Client: The target is a carboxymuconolactone decarboxylase family protein from Actinomycetes.

Target sequence: MVAFAYGDIYSGDTLSPAQRQLVTLGILAALGGCEAQLEFHLNTSLNVGLTPAEIIEALTQSAVYCGFPRALNAVFEAKRVFAERGLLPLENPQHIGLRAE

Starting minibinder: NEGDTPAEKIARMIRNFGKVLRRFFRKIKEWFRSGGDEEEKAELEKIAAAYADPRSFFDFLSDIEDDELDSLDDDELIRAFFRFRREKLGLSD

Folding the sequences together gives this model.
């Protein structure tokens, strides 16, 4: 029984499946070296309705405490998964929600 | 000192981290839009390598003034950070 194999963290009444995936993605990015699990959860995240922009932002956010290299490695993995699912180029980069400088 | 309480240093670090993160995220978006351009990828890797140690980077971002950070491009910010590490983490012996 390996948590990533079950991807079934859907039981809570408070967090939606998408919200749970965001937490999982951040954890996997911060751990690093979890490419198979990250690939699985990237696909699960898309299946539950997270957009590529939301996924990229979640992975990037992990840099705050895990260092930028692990966040960037996770982003590279996300690009590969998006390519495999035919999502590149991304349609709407404005979904990232950046504020004015 | 510079008159900062621990809470004020944390607040400055959080604001400055938000700025750096937005800059990095913007470059990631550009890289996706380019279809994965190799020069842009190399730039992301350079920035990421520079900011690999979160603890020393937290200290730097809690120390640098907001307007100074705003005035520096990524290369200049990296150099300022490396100077900070030398001066603050330099050999005291």

Consultant: All structures and binding effects here are computed estimates, which only experiments could confirm.

Client: How does the binder mutant F24E+K41N fare?

Consultant: Its predicted affinity is far lower, so the starting design remains the template, our best so far. In the template, F24 on binder helix 1 rests against target F68 and L72, and K41 on helix 2 meets target F76. The mutant cannot be placed reliably. Burying a charge in that hydrophobic patch is a likely cause, though the replacements are not separated.

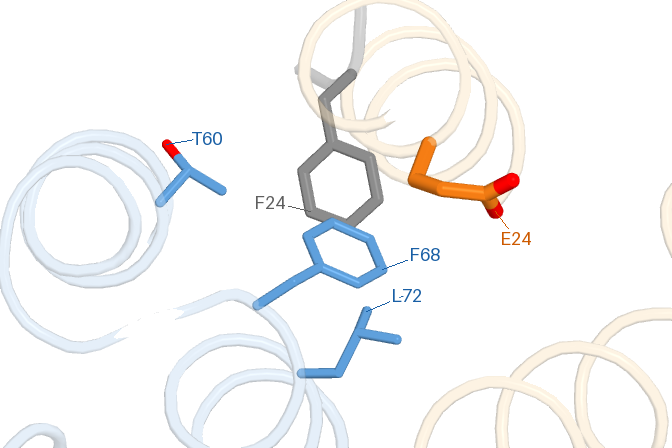
F24E beside target T60, F68 and L72, with the old side chain gray, the new one orange and target residues blue. Each close-up shows one of several predicted models, with close polar atoms joined by dashes; the text counts only contacts that most of the models share.

Client: What about F24V+E45I?

Consultant: It is far inferior by the score, and the template stays. I45 on helix 2 touches target F76 as the glutamate does. The shorter V24 keeps target F68 but loses L72, while binder Y51 loses its backbone hydrogen bond to F68 and binder F57 loses contact with that residue. Valine may be too small to support this cluster.

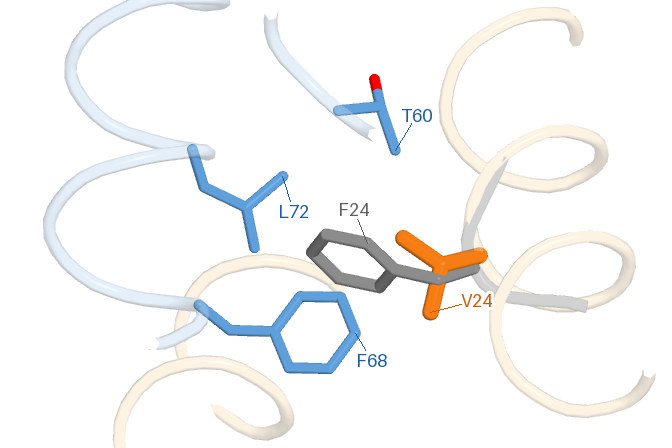
F24V with target T60, F68 and L72.

Client: And F58Q, on helix 3?

Consultant: Predicted affinity is about the same, so it is not adopted. F58 lies against target V64 and Y65; glutamine keeps the Y65 contact and hydrogen-bonds to the V64 backbone. That polar link may offset losing the ring and the backbone bond from binder Y51.

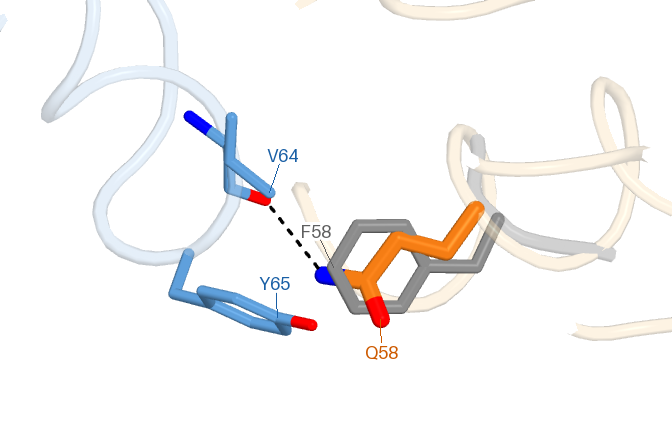
F58Q with target V64 and Y65.

Client: What does F25T+F32L do on helix 1?

Consultant: Predicted affinity is higher, and this becomes the template. F25 spreads over target I56, E57, T60, I96 and L98, whereas threonine makes a hydrogen bond to T60. L32 retains target I56, K79, L88 and L90, gives up V75 and F82, and adds a backbone hydrogen bond with L90. Binder K29 also gains a salt bridge to target E57. Smaller side chains may let the helix settle better, but neither replacement can be credited alone.

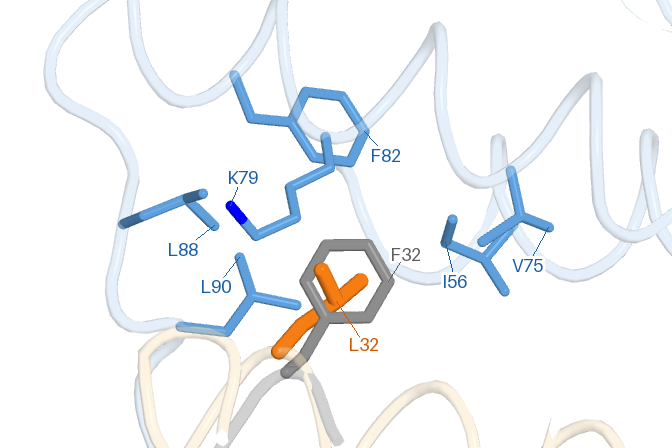
F32L among target I56, V75, K79, F82, L88 and L90.

Client: How does F24M compare with that template?

Consultant: Predicted affinity is much lower, so F24 stays. Methionine keeps the ring's contacts with target T60 and F68 but misses L72. As in the valine mutant, target F68 loses its backbone bond with binder Y51 and its contact with binder F57. Hydrophobicity alone seems insufficient here; the broad, rigid ring probably matters.

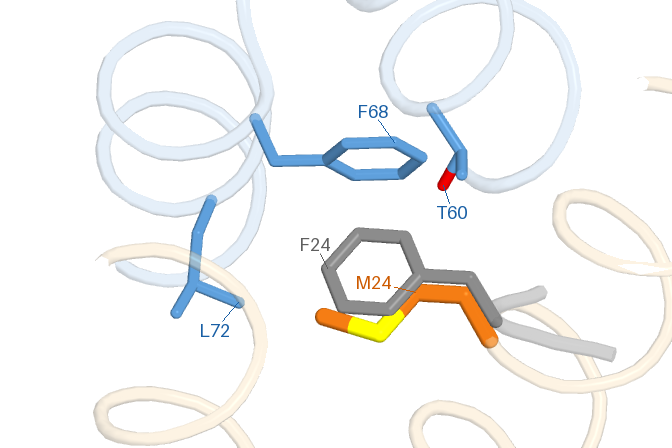
F24M with target T60, F68 and L72.

Client: What happens with K29L, also on helix 1?

Consultant: This mutant is superior by the score and takes over as template. Lysine touches target A53 and pairs with E57; leucine trades the salt bridge for packing against A53 and I56. Binder T25 now reaches target E57, and binder L32 reaches target F82. Covering nonpolar surface appears to be worth more here than a charge pair that competes with water.

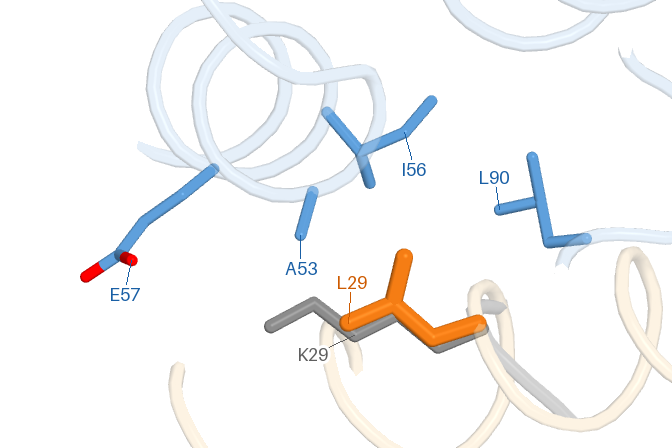
K29L near target A53, I56, E57 and L90.

Client: And V20W+W31E on the same helix?

Consultant: The pair is far inferior by the score and is dropped. In the template, V20 contacts target F68, and W31 lies against target F76 and K79. No dependable bound arrangement emerges for the mutant. Tryptophan could crowd F68, glutamate could leave F76 uncovered, or both.

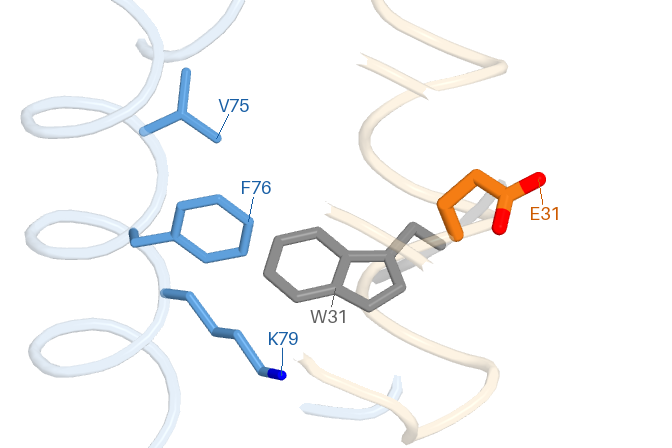
W31E with target V75, F76 and K79.

Client: Where does R33M+A48V land?

Consultant: Far lower in predicted affinity, leaving the template unchanged. M33 on helix 1 keeps arginine's contact with target L90 but loses P93. V48 on helix 2 adds target P69 to alanine's F68 and L72, yet binder L44 and E45 lose target L72 and F76 respectively, and binder Y51 loses its backbone bond. The branched valine may wedge helix 2 away, although M33 could contribute.

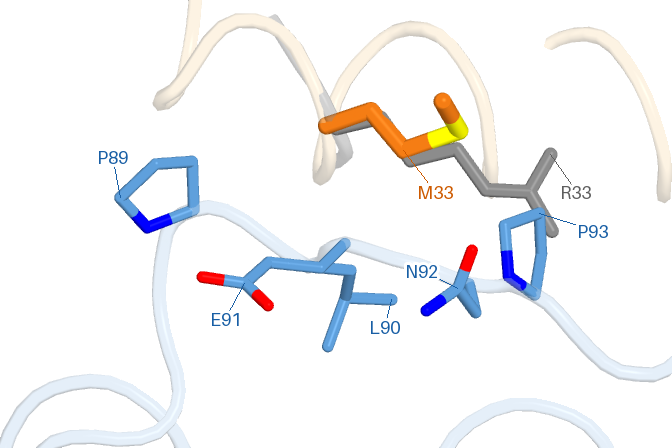
R33M beside the target loop from P89 to P93.

Client: What comes of I28T+F58Q?

Consultant: Predicted affinity hardly moves, and neither is kept. T28 on helix 1 touches target I56 and V75 just as isoleucine does, while Q58 again bonds to the target V64 backbone. Binder V20 loses target F68, and the binder's Y51 backbone bond disappears, so gains and losses may cancel.

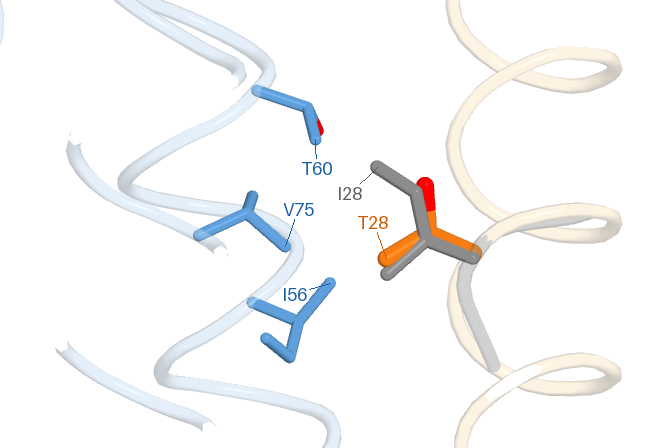
I28T with target I56, T60 and V75.

Client: How about R33E+K41R?

Consultant: It is level by the score, so the template holds. E33 stays on target L90 and exchanges P93 for E91, while R41 preserves lysine's contact with target F76. Neither position forms a salt bridge with the target, which may explain why the charge reversal is tolerated.

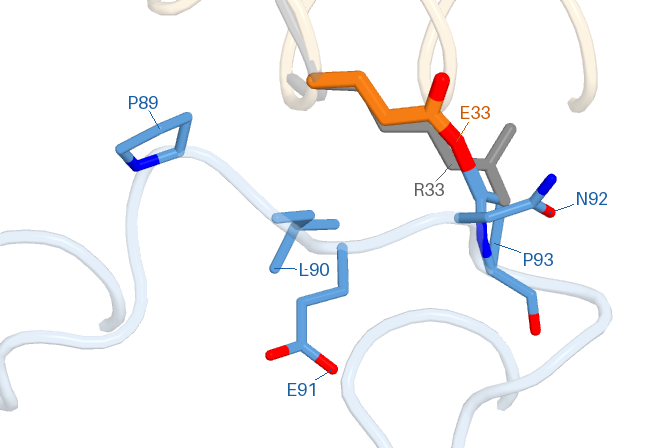
R33E beside the target loop from P89 to P93.

Client: And F17Y+F58Q?

Consultant: Predicted affinity is higher, and both enter the template. F17 on helix 1 contacts target V64 and F68. Tyrosine instead lies against V64 and Y65 and hydrogen-bonds to both the side chain and backbone of target Q61. Q58 keeps target V64 and Y65 while adding its backbone bond, and binder M13 and P54 gain contact with Y65. Since F58Q alone is neutral on the starting design, the tyrosine hydroxyl plausibly drives the gain, though the two may cooperate.

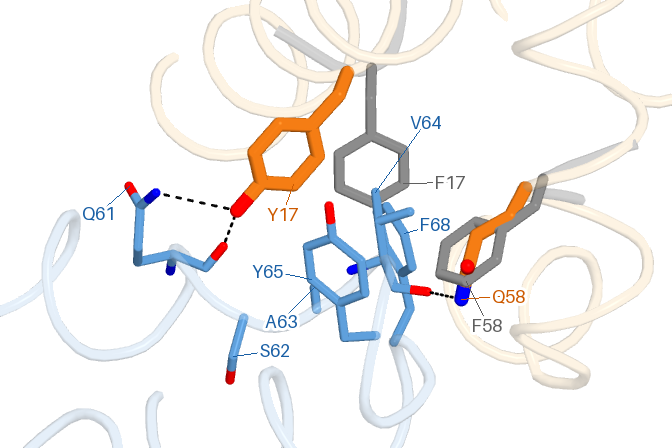
F17Y and F58Q with target Q61 through Y65 and F68.

Client: What is the result for L32F+P54L?

Consultant: By the score it is far inferior, and it is set aside. F32 keeps leucine's contacts and adds target V75; L54 on helix 3 touches target Y65, C66 and G67 as proline does. Those local contacts don't explain the drop. However, binder Y17 shifts its hydrogen bonding from target Q61 to the A63 backbone, suggesting that added bulk or the loss of proline's rigidity alters the fit.

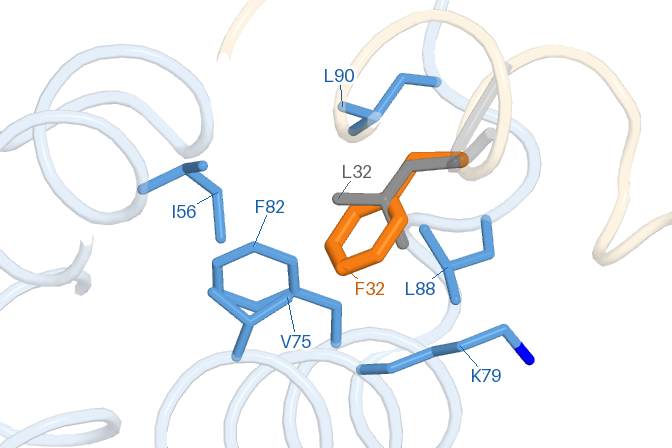
L32F among target I56, V75, K79, F82, L88 and L90.

Client: How does T5S+S62A do?

Consultant: Predicted affinity is essentially unchanged, as is the template. Binder position 5 is in a loop and 62 is on helix 3. Neither makes lasting contact with the target before or after, which fits the outcome.

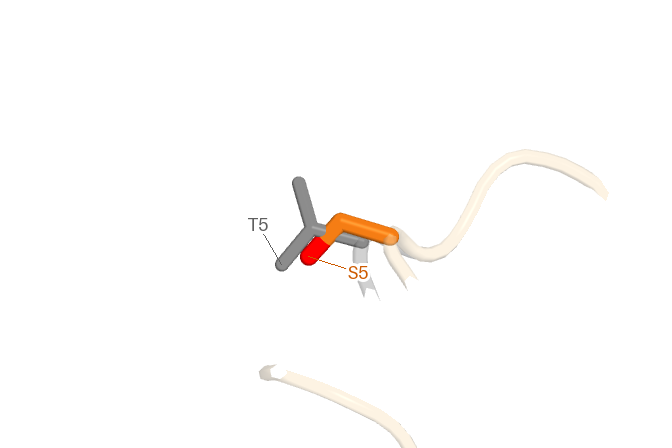
T5S, with no target residue near enough to draw.

Client: What about W31F+R33E?

Consultant: It roughly ties with the template by the score and is not carried forward. F31 maintains tryptophan's contacts with target F76 and K79, so a smaller aromatic ring seems adequate. E33 leaves target L90 and P93 for a hydrogen bond to N92, apparently an even trade.

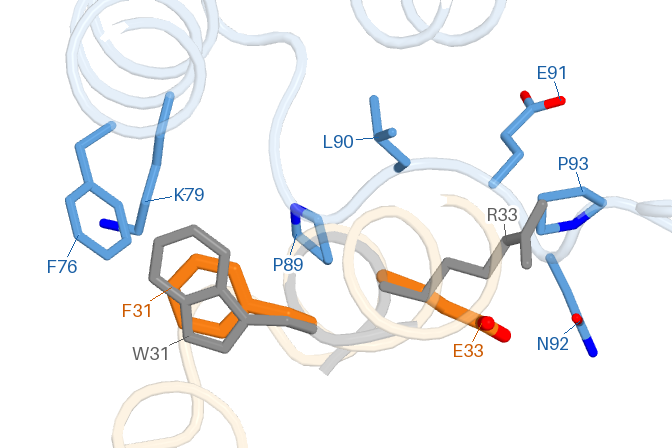
W31F and R33E with target F76, K79 and P89 through P93.

Client: And K41M+A52L, on helix 2?

Consultant: Predicted affinity is much lower, so both are discarded. Position 41 still meets target F76, and 52 still meets target P69. Farther away, binder Y17 again loses its bonds to target Q61, and binder M13 loses target Y65. A larger side chain against P69 may displace the binder, but A52L is not tested alone.

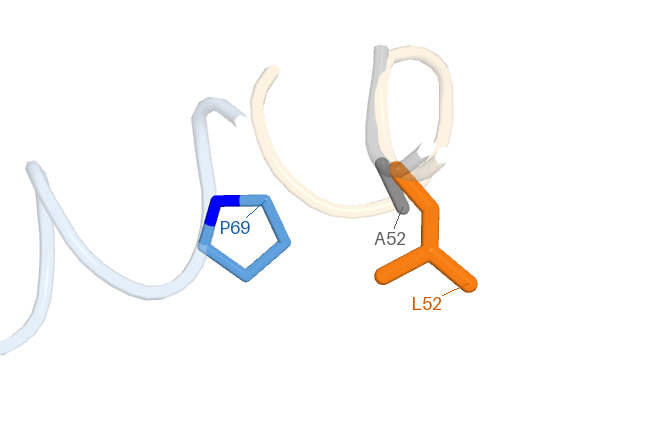
A52L with target P69.

Client: What does K41E do?

Consultant: It makes no clear difference to predicted affinity, and K41 stays. Glutamate touches target F76 as lysine does, suggesting that this contact relies on the side chain's carbon stretch more than its charge.

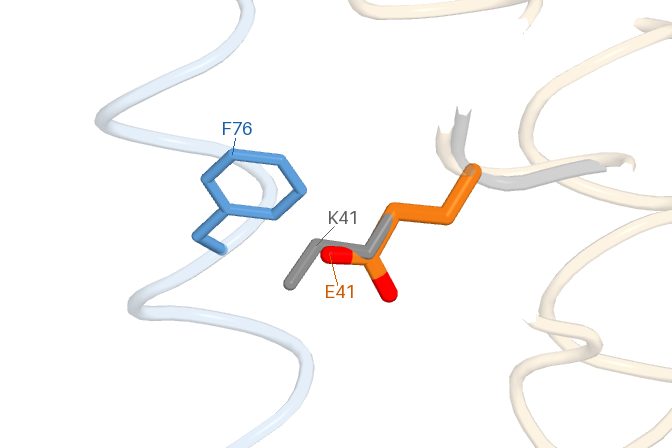
K41E with target F76.

Client: Which design is best overall?

Consultant: The template carrying F17Y+T25 in place of F25, together with K29L+F32L+F58Q. Its modelled interface is confident, and its predicted affinity is far higher than the starting design's.

Its sequence: NEGDTPAEKIARMIRNYGKVLRRFTRKILEWLRSGGDEEEKAELEKIAAAYADPRSFQDFLSDIEDDELDSLDDDELIRAFFRFRREKLGLSD

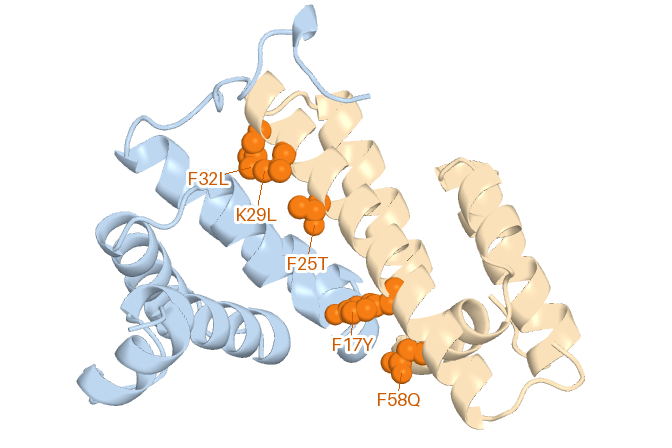
The whole final complex, with the target pale blue, the binder pale orange and side chains that differ from the start as orange spheres.

Client: So what does this target want from a binder?

Consultant: The predictions favor a hydrophobic center on target F68 and L72, filled by binder F24 and surrounded by V20, L44, A48, F57 and Y51 with its backbone hydrogen bond. Along helix 1, they favor leucines at 29 and 32 against target I56, and an aromatic ring at 31 against target F76 and K79. Polar groups suit places with a partner: binder Y17 with target Q61, binder T25 with target T60, and binder Q58 with the target V64 backbone. Binder positions 33 and 41 accept either charge.

They disfavor replacing the ring at 24 with a smaller, flexible or charged side chain. With less certainty, because the evidence comes from paired replacements, they also advise against glutamate at 31 and extra bulk at binder positions 20, 48, 52 and 54, which face the target from Y65 to P69.